# Redesigning a minibinder against a Rhodospirillales response regulator

The target was a response regulator from Rhodospirillales.

Target sequence: MKLLVVEDDPLIGPAVKAVLENAGYTVVGPLRDANKAARLGARERPDLALVDVYLAGGETGLTLARRLWEDNRIPSLLLTGFDHHGEAARDFAIGLLRKPVMPDALVDAIGAVGELLGGLRPSYIPPSLELFRSQAALAEMTAEPAGAHRAHSA

Starting binder sequence: MKKLSKKELKELFEYYENKELREKLKISPKKGYNYLEKRVKEYKKLMELYKDNPIYYEYAKEAREEAIALIGYFDYAEKHGILPKFVDYLLKE

This is the structural model for those sequences.
């Protein structure tokens, strides 16, 4: 799975990349600039974006996540310290992961989202991860393979 | 004294604190780790000092949370045998 990481913290970004690469993911980034992230999202076609809500000293991460979804159908997992961002983002983000983002929770959250995007129920959802009500719509976007007949379909 | 925005505090943090962390990391991963543990304690004291200044309080809280997270990432990197690569990533600018 290819991940776009958008985080302007010069230490957290590289740390996240190291952990995600060790877990077997391909990582685009870390990127600090929302406009560059949008351009590379369109070019690199990541399966999922990890987007810090606070970029460049403001909440431009929400705008970026909306652009990634609306323009390119790239789902975003939002990194935030505030629970109320979930209401604003339910229409365009797959979920949120509450800060501080610890490495085991990060790996578990990416695994859960990967299962969801693959049309499976997540086997474990860490306490810091919240998945939004549009899960089925997002899962349909990435799960339309030859197996559109689920096991329970006649 | 309403001098610095949250963005300006973050920029000062990057200039001074990240430079110090990187200097310790160049000596050894252990020196960097110990520096982060010291920063967690110091930012806890700064949160108490700034409890009546919301901008400075939130800055100190976020800086402490960053240090705690980085300690966790160090522990992960050591546990999974990727500590040299992890340190190299942190030393890149």
């Amino acid at each position: 799975m290819k991940l776009l990481v958008v985080e302007d913290d010069p230490l957290i970004g590289p740390a996240v990349k190291a952990v995600l690469e060790n877990a077997g993911y391909t990582v685009v980034g870390p990127l600090r600039d929302a406009n560059k992230a949008a351009r590379l999202g369109a070019r690199e076609r990541p399966d999922l974006a990890l987007v810090d809500v606070y970029l460049a000293g403001g909440e431009t991460g929400l705008t970026l996540a909306r652009r990634l979804w609306e323009d390119n159908r790239i789902p975003s997992l939002l990194l935030t310290g505030f629970d109320h961002h979930g209401e604003a983002a339910r229409d365009f983000a797959i979920g949120l992961l509450r800060k501080p983002v610890m490495p085991d929770a990060l790996v578990d959250a990416i695994g859960a989202v990967g299962e969801l995007l693959g049309g499976l129920r997540p086997s474990y959802i860490p306490p810091s991860l919240e998945l939004f009500r549009s899960q089925a719509a997002l899962a349909e976007m990435t799960a339309e393979p030859a197996g559109a007949h689920r096991a329970h379909s006649a | 004294m309403k001098k610095l925005s949250k963005k300006e505090l973050k920029e000062l943090f990057e200039y001074y604190e990240n430079k110090e962390l990187r200097e310790k990391l160049k000596i050894s991963p252990k020196k960097g780790y110990n520096y982060l543990e010291k920063r967690v304690k110091e930012y806890k004291k700064l949160m108490e000092l700034y409890k009546d200044n919301p901008i400075y309080y939130e800055y100190a809280k976020e800086a402490r949370e960053e240090a705690i997270a980085l300690i966790g990432y160090f522990d992960y990197a050591e546990k999974h045998g990727i500590l040299p690569k992890f340190v190299d990533y942190l030393l890149k600018e």

All structures and binding outcomes here were computed predictions, and none was measured experimentally.

## Step 1

The binder received p.Asn18Leu, p.Glu66Tyr, p.Ala69Trp and p.Gly72Val. Asn18 had touched target Leu11, and Glu66 target Ile12, near the like-charged Asp9. Ala69 and Gly72 had only grazed the area around target Met102.

Predicted binding was essentially unchanged, so the starting design remained the parent. Tyr66 hydrogen-bonded to target Asp9 and Trp69 to the backbone of target Val101, while Leu18 and Val72 added nonpolar contacts. Losses elsewhere, including binder Tyr76's hydrogen bond to target Asn22, may have offset these gains.

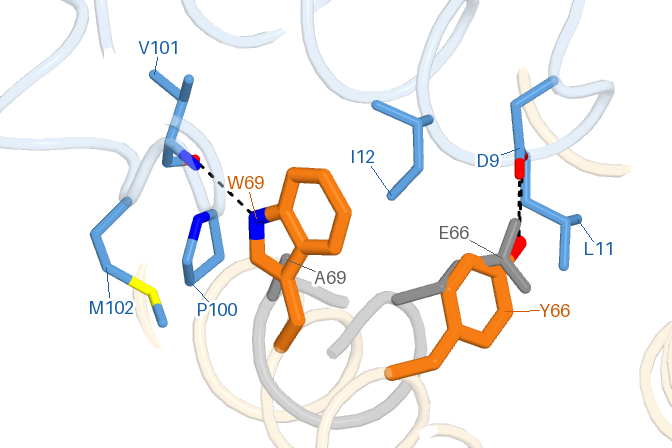
Replacements p.Ala69Trp and p.Glu66Tyr, with old side chains gray, new ones orange, and target residues, including Asp9, Ile12 and Val101, blue. Here and below, any dashes link polar atoms that lie close in one sampled model; the text counts only contacts that most of the models share.

## Step 2

This step combined p.Arg22Met, p.Ala69Trp, p.Gly72Ile and p.Tyr73Trp. The first three positions had made only glancing contacts. Tyr73 had lain against target Ala15, Val16, Val19, Val101 and Pro103, hydrogen-bonding to the Val101 backbone.

The variant was predicted to bind worse and was dropped. Trp73 kept those contacts, and Trp69 and Ile72 met target Met102, but binder Asn18 and Glu66 lost hold of target Leu11 and Ile12. The combined bulk may have shifted the binder.

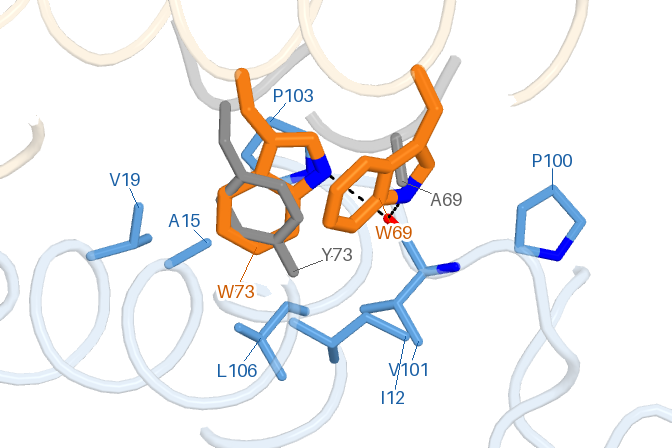
Replacements p.Tyr73Trp and p.Ala69Trp beside target Ile12, Val19 and Val101.

## Step 3

The replacements were p.Lys10Glu, p.Glu14Trp, p.Asn18Leu and p.Tyr73Phe. Lys10 had lacked a steady partner, while Glu14 had touched target Pro10 and formed a salt bridge with target Arg32. Asn18 had met target Leu11, and Tyr73 the hydrophobic patch around target Val19.

The predicted effect was neutral, and the parent stayed. Glu10 and Trp14 found no lasting partners, Leu18 added target Pro10, and Phe73 reached target Leu106 but made no hydrogen bond. Neither that bond nor the salt bridge seemed essential.

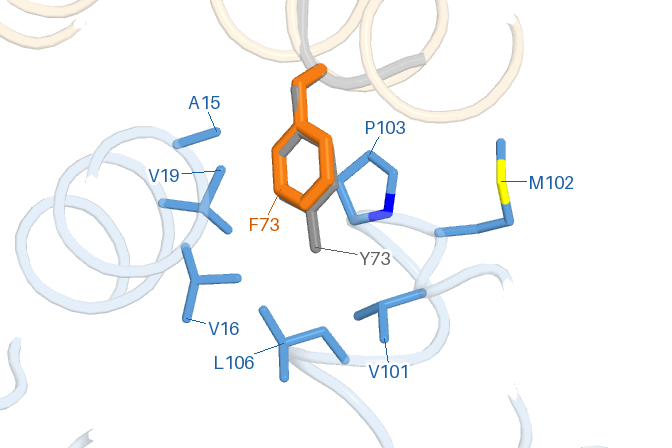
Replacement p.Tyr73Phe among target Val16, Val19, Val101 and Leu106.

## Step 4

Next came p.Ile68Trp, p.His80Leu, p.Ile82Gln and p.Tyr89Phe. Ile68 had brushed target Met102, and His80 target Asn22, which Ile82 contacted more fully. Tyr89 had covered target Pro14, Lys17, Ala18 and Glu21, hydrogen-bonding to the last.

Predicted binding was far worse, and the set was discarded. The binder could not be placed reliably, so no contacts explained the result. Losing the Tyr89 hydroxyl was one possible cause.

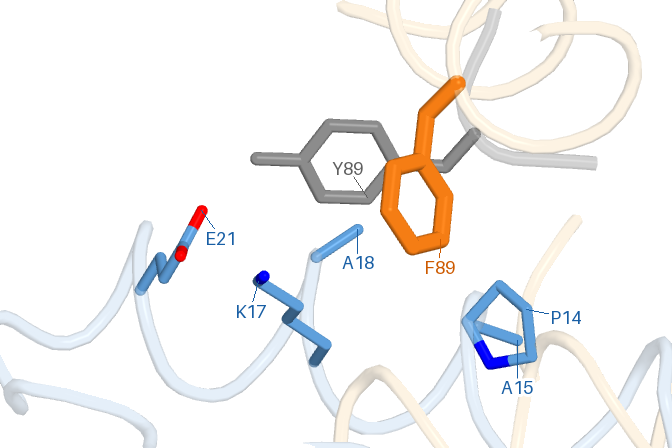
Replacement p.Tyr89Phe, overlaid on the parent's pose, near target Pro14, Lys17 and Glu21.

## Step 5

The parent received p.Glu14Lys, p.Leu70Ile, p.Ile82Ala and p.Tyr89Leu. On the target, Glu14 had paired with Arg32, Leu70 had touched Leu11 and Ile12, Ile82 had met Asn22, and Tyr89 had bonded to Glu21.

The predicted effect was strongly negative, and nothing was kept. Lys14 formed a salt bridge with target Asp9, and Ile70 retained its partners. However, Ala82 and Leu89 made little contact, and binder Lys85 lost its salt bridge to target Glu21. The smaller side chains probably loosened the binder's fourth helix.

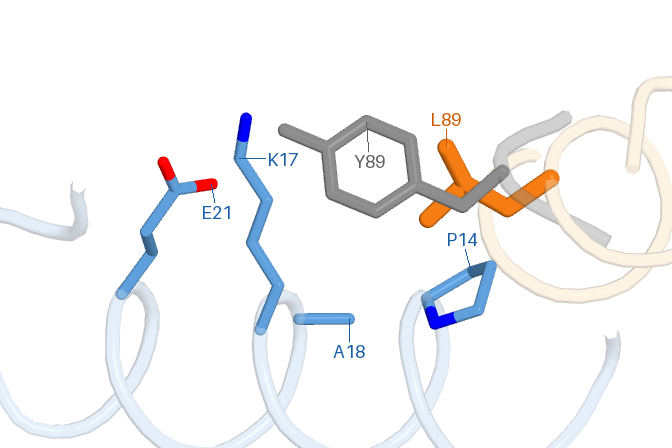
Replacement p.Tyr89Leu facing target Pro14, Ala18 and Glu21.

## Step 6

This variant carried p.Asn18Glu, p.Glu65Lys, p.Tyr89His and p.Leu90Lys. Asn18 and Leu90 had shared target Leu11, with Leu90 also touching target Ala15. Glu65 had skimmed target Pro100, and Tyr89 had lain along the target helix bearing Glu21.

It was predicted to bind far worse and was set aside. No dependable arrangement of the complex emerged. Placing charges beside nonpolar target Leu11 may have been costly, as may removing the tyrosine.

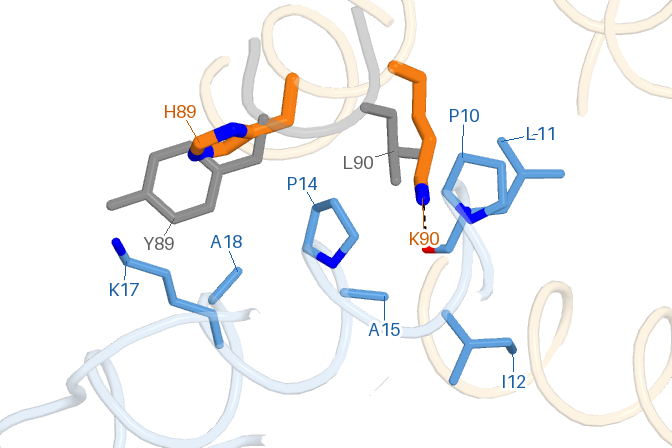
Replacements p.Tyr89His and p.Leu90Lys with target Leu11, Pro14 and Ala15.

## Step 7

The step introduced p.Arg22Glu, p.Leu70Phe, p.Ile82Val and p.Tyr89Leu. Arg22 had grazed target Pro10 and Leu11, and Leu70 had rested on target Leu11 and Ile12. Ile82 and Tyr89 had engaged target Asn22 and Glu21, respectively.

A large negative effect was predicted, leaving the parent in place. The binder's position was too uncertain to interpret, although the loss of Tyr89 was again a plausible contributor.

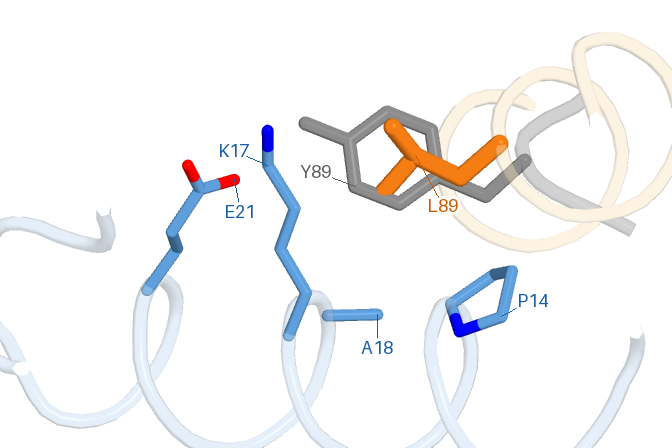
Replacement p.Tyr89Leu alongside target Pro14, Lys17, Ala18 and Glu21.

## Step 8

The binder's first helix received p.Lys10Met, p.Glu14Gln, p.Leu21Phe and p.Arg22Val. Lys10 had been free of steady contacts, Glu14 had paired with target Arg32, and Leu21 and Arg22 had brushed target Leu11.

Predicted binding stayed about level, and the parent was retained. Phe21 sat more fully against target Leu11, Val22 only grazed it, and Met10 and Gln14 had no stable partners. These positions appeared tolerant, though a gain could have masked a loss.

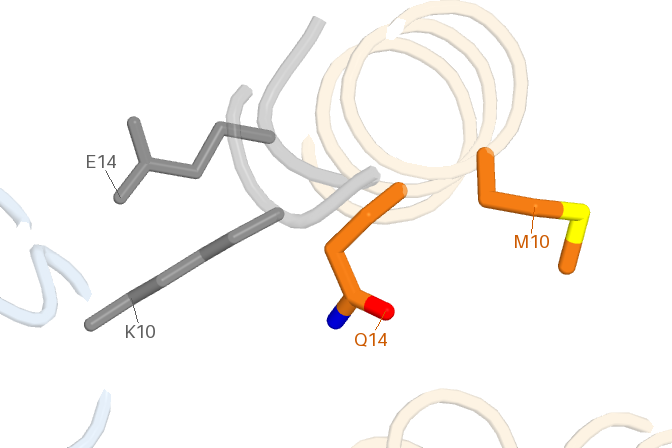
Replacements p.Glu14Gln and p.Lys10Met, with the parent overlaid on the new pose and no target residue near enough to draw.

## Step 9

Here the replacements were p.Glu65Leu, p.Tyr73Phe, p.Tyr76Glu and p.Tyr89Trp. Glu65 had skimmed target Pro100. The three tyrosines had combined nonpolar contacts with hydrogen bonds to target Val101, Asn22 and Glu21, respectively.

The design was predicted to bind much worse and was dropped. Leu65 gained target Lys99 and Pro100, but Glu76 kept only target Pro103, and Trp89 only target Ala18. All three hydrogen bonds vanished. Since Phe73 had been tolerated in step 3, positions 76 and 89 were likelier causes.

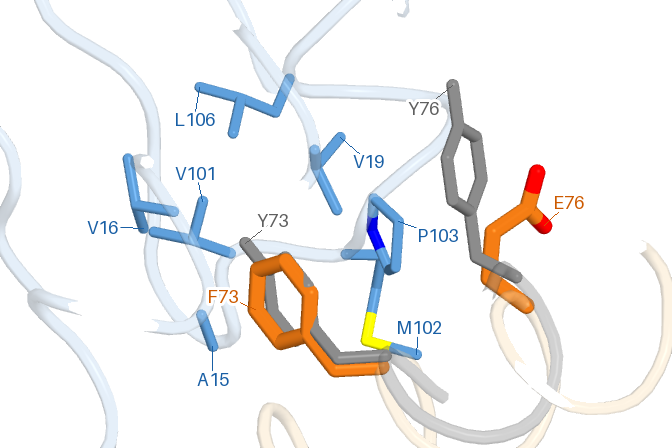
Replacements p.Tyr73Phe and p.Tyr76Glu near target Val19, Val101 and Pro103.

## Step 10

This step joined p.Glu14Pro, p.Asn18Ser, p.Glu66Phe and p.Ile82Leu. The old residues had touched target Pro10, Leu11, Ile12 and Asn22, in that order.

The predicted effect was negative, so the parent stood. Ser18 and Leu82 preserved their contacts, and Phe66 spread over target Asp9, Leu11 and Ile12. Pro14 lost both target Pro10 and the Arg32 salt bridge. Because losing them had been tolerated before, proline's tendency to disrupt helices offered a better explanation.

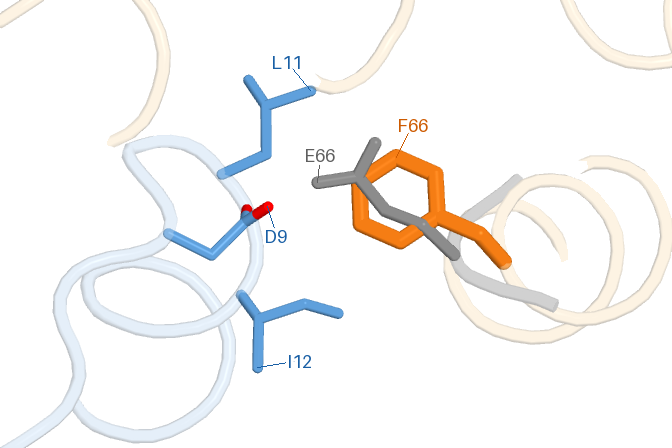
Replacement p.Glu66Phe beside target Asp9, Leu11 and Ile12.

## Step 11

The parent took p.Glu14His, p.Arg22Lys, p.Ala69Thr and p.Leu90Phe. Glu14 had engaged target Pro10 and Arg32, and Leu90 target Leu11 and Ala15. Arg22 and Ala69 had made only faint contacts.

Binding was predicted to be worse, and the variant was not kept. His14 hydrogen-bonded to target Asp9, Thr69 met target Ile12 and Met102, and Phe90 added target Pro14, while Lys22 had no steady partner. These contacts, mostly gains, did not explain the decline.

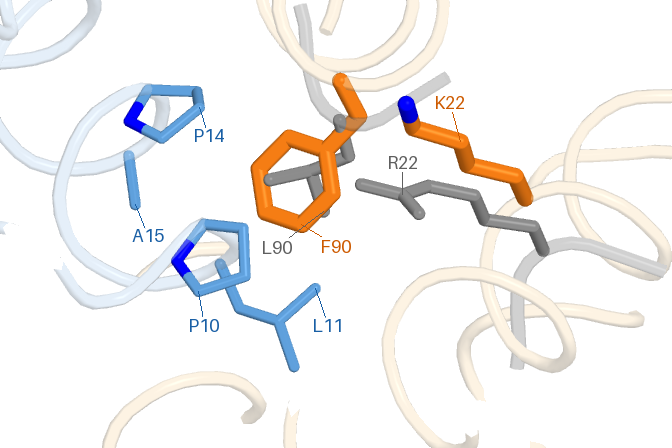
Replacements p.Leu90Phe and p.Arg22Lys with target Pro10, Leu11, Pro14 and Ala15.

## Step 12

The set comprised p.Lys10Tyr, p.Glu14Asp, p.Leu70Tyr and p.Tyr73Phe. Lys10 had been unengaged and Glu14 paired with target Arg32. Leu70 had covered target Leu11 and Ile12, and Tyr73 the patch around target Val19.

Far worse binding was predicted, and the parent remained. Tyr10 stayed unengaged and Phe73 held its patch. Tyr70 hydrogen-bonded to target Asp9, but Asp14 approached that same acid, and binder Glu66 lost target Ile12. Crowding at position 70 and charge repulsion may both have contributed.

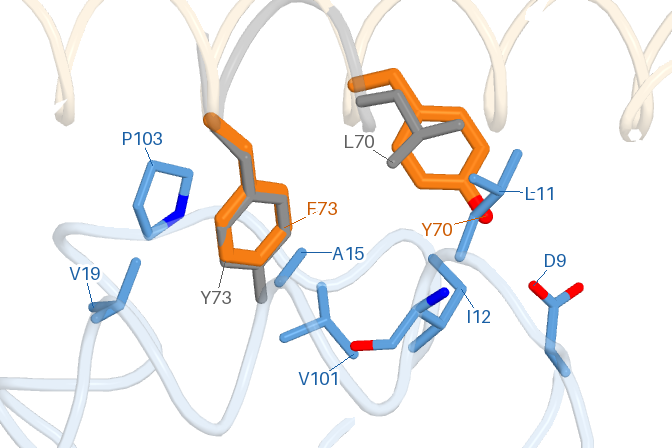
Replacements p.Tyr73Phe and p.Leu70Tyr among target Asp9, Leu11, Ile12 and Val19.

## Step 13

The binder received p.Asn18Ala, p.Glu65Asp, p.Tyr73Met and p.Glu93Gly. Asn18 had touched target Leu11, Glu65 had grazed target Pro100, and Tyr73 had occupied the patch around target Val19. Glu93 had lacked a steady partner.

This variant was predicted to bind better and became the parent. Met73 kept the tyrosine's nonpolar contacts without its hydrogen bond. Ala18 met target Pro10 and Leu11, Asp65 lay against target Lys99 and Pro100, and Gly93 brushed the surface. Binder Glu58 and Ile68 also gained target Phe82 and Pro100, respectively. Slimmer side chains may have allowed a closer fit, though no single replacement could be credited.

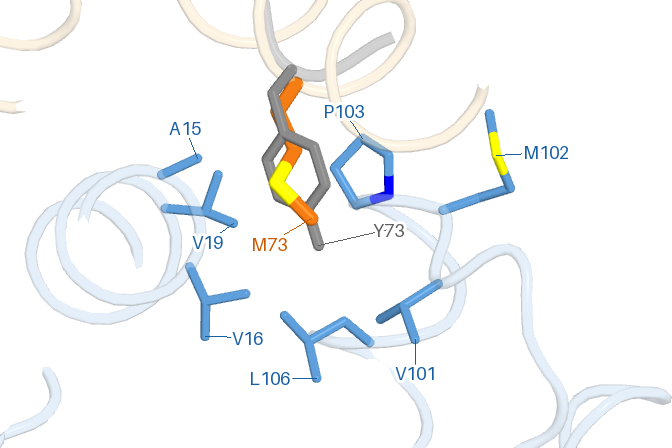
Replacement p.Tyr73Met among target Ala15, Val16, Val19, Val101 and Pro103.

## Step 14

The new parent received p.Leu70Met, p.Gly72Trp, p.Met73Ser and p.Leu90Tyr. Both leucines had touched target Leu11, Gly72 had skimmed target Met102 and Pro103, and Met73 had covered the patch around target Val19.

The predicted effect was sharply negative, and the set was discarded. Met70 kept its partners, Trp72 lay on target Met102 and Pro103, and Tyr90 hydrogen-bonded to the target backbone. Ser73 scarcely reached the target, suggesting that a small polar residue left the hydrophobic patch uncovered.

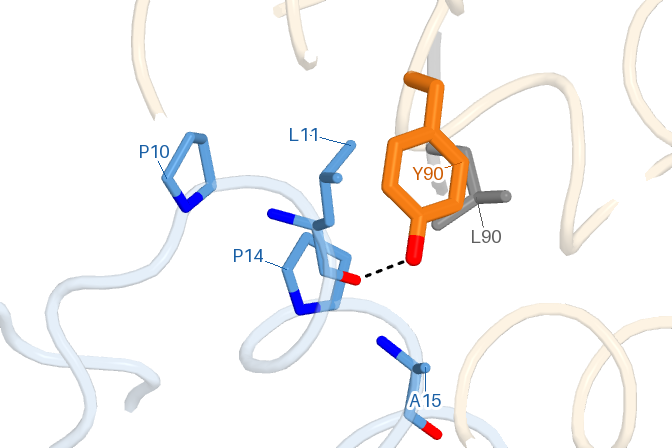
Replacement p.Leu90Tyr near target Leu11, Pro14 and Ala15.

## Step 15

This step combined p.Glu14Asp, p.Arg22Phe, p.Leu70Met and p.Tyr76Ala. In this parent, Glu14 had sat near target Asp8 and Asp9, Arg22 had bonded to the backbone of target Pro10, and Leu70 had touched target Leu11 and Ile12. Tyr76 had contacted target Val19, Asn22 and Pro103.

The variant was predicted to bind far worse and was dropped. Its placement was unreliable, leaving the cause open. Alanine probably could not supply the reach or hydrogen bond of Tyr76.

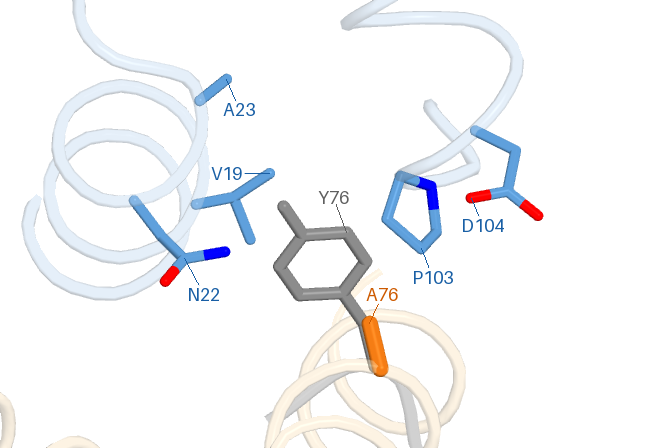
Replacement p.Tyr76Ala, overlaid on the parent's pose, with target Val19, Asn22 and Pro103.

## Step 16

The replacements were p.Lys6Tyr, p.Glu14Gln, p.Glu58Asp and p.Glu66Val. Lys6 had lacked a steady partner, and Glu58 had touched target Tyr54 and Phe82. Glu14 had faced target Asp8 and Asp9, while Glu66 had rested on target Ile12 near Glu7 and Asp9.

The predicted effect was positive, making this the parent. Tyr6 met target Tyr54, Gln14 touched target Asp9 and Pro10, Asp58 kept target Phe82, and Val66 kept target Ile12. Binder Lys10 gained a salt bridge to target Asp8 and a hydrogen bond to the target Tyr54 backbone. Reduced repulsion plausibly helped, together with these new contacts, although earlier sets removing either charge had brought no gain.

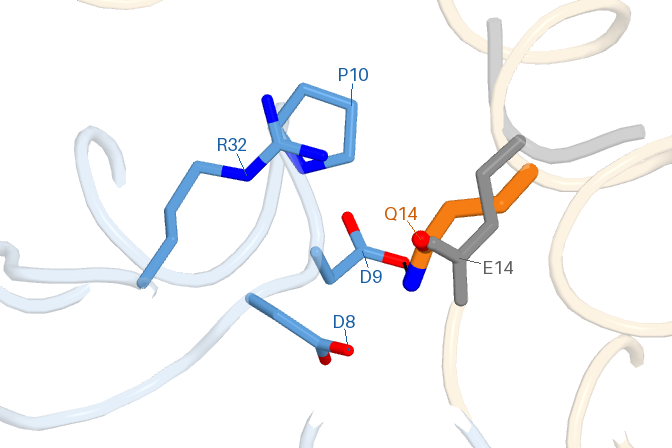
Replacement p.Glu14Gln with target Asp8, Asp9, Pro10 and Arg32.

## Step 17

That parent received p.Gln14Val, p.Val66Ile, p.Ala69Gly and p.Met73Leu. On the target, Gln14 had touched Asp9 and Pro10, Val66 had met Ile12, Ala69 had met Val101, and Met73 had spanned the Val19 patch.

Predicted binding was much worse, so the parent was kept. Ile66 added target Asp9 while Val14 lost it. Gly69 made only faint contacts, and Leu73 missed target Val16 and Val101. Leucine's shorter reach and glycine's helix-loosening flexibility may have weakened the central contact.

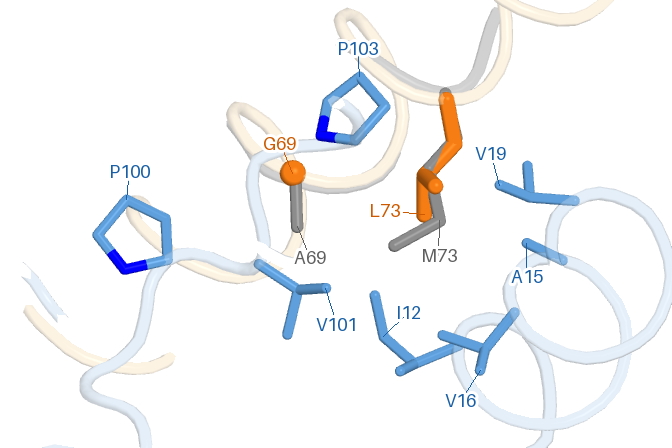
Replacements p.Met73Leu and p.Ala69Gly near target Val16, Val19 and Val101.

## What the predictions favored

The best design came from step 16. It carried p.Asn18Ala, p.Glu65Asp, p.Tyr73Met and p.Glu93Gly from step 13, plus p.Lys6Tyr, p.Glu14Gln, p.Glu58Asp and p.Glu66Val.

Final binder sequence: MKKLSYKELKELFQYYEAKELREKLKISPKKGYNYLEKRVKEYKKLMELYKDNPIYYDYAKEARDVAIALIGMFDYAEKHGILPKFVDYLLKG

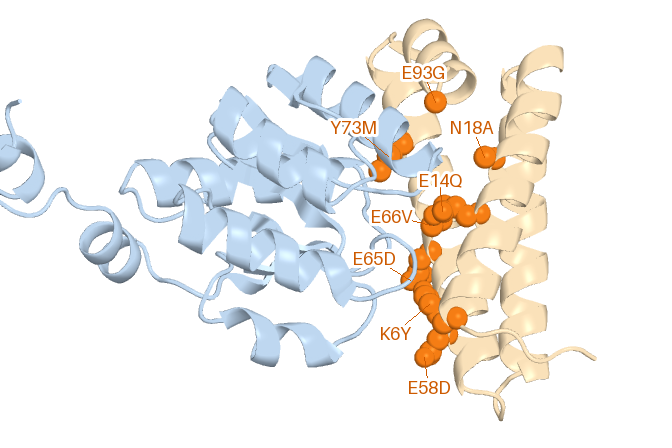
The final complex, with the target pale blue, the binder pale orange and side chains differing from the start as orange spheres.

The predictions favored a nonpolar center, with binder Leu70 and Leu90 against target Leu11 and a long hydrophobic side chain at position 73 reaching target Val16 and Val101. Methionine served there in the best design, and tyrosine and phenylalanine also fitted. Alongside, binder Tyr76 and Tyr89 combined broad contact with hydrogen bonds to target Asn22 and Glu21, supported by binder Ile82 and Lys85. Every set altering position 70, 76, 82, 89 or 90 was predicted to bind worse, although none was changed alone.

Near the target's acidic Glu7, Asp8 and Asp9, the predictions favored uncharged residues at binder positions 14 and 66 together, with Lys10 as a countercharge and Tyr6 reaching target Tyr54. They argued against serine or leucine at 73, combined bulk at 69, 72 and 73, new charges beside target Leu11, and introducing proline or glycine into the contacting helices.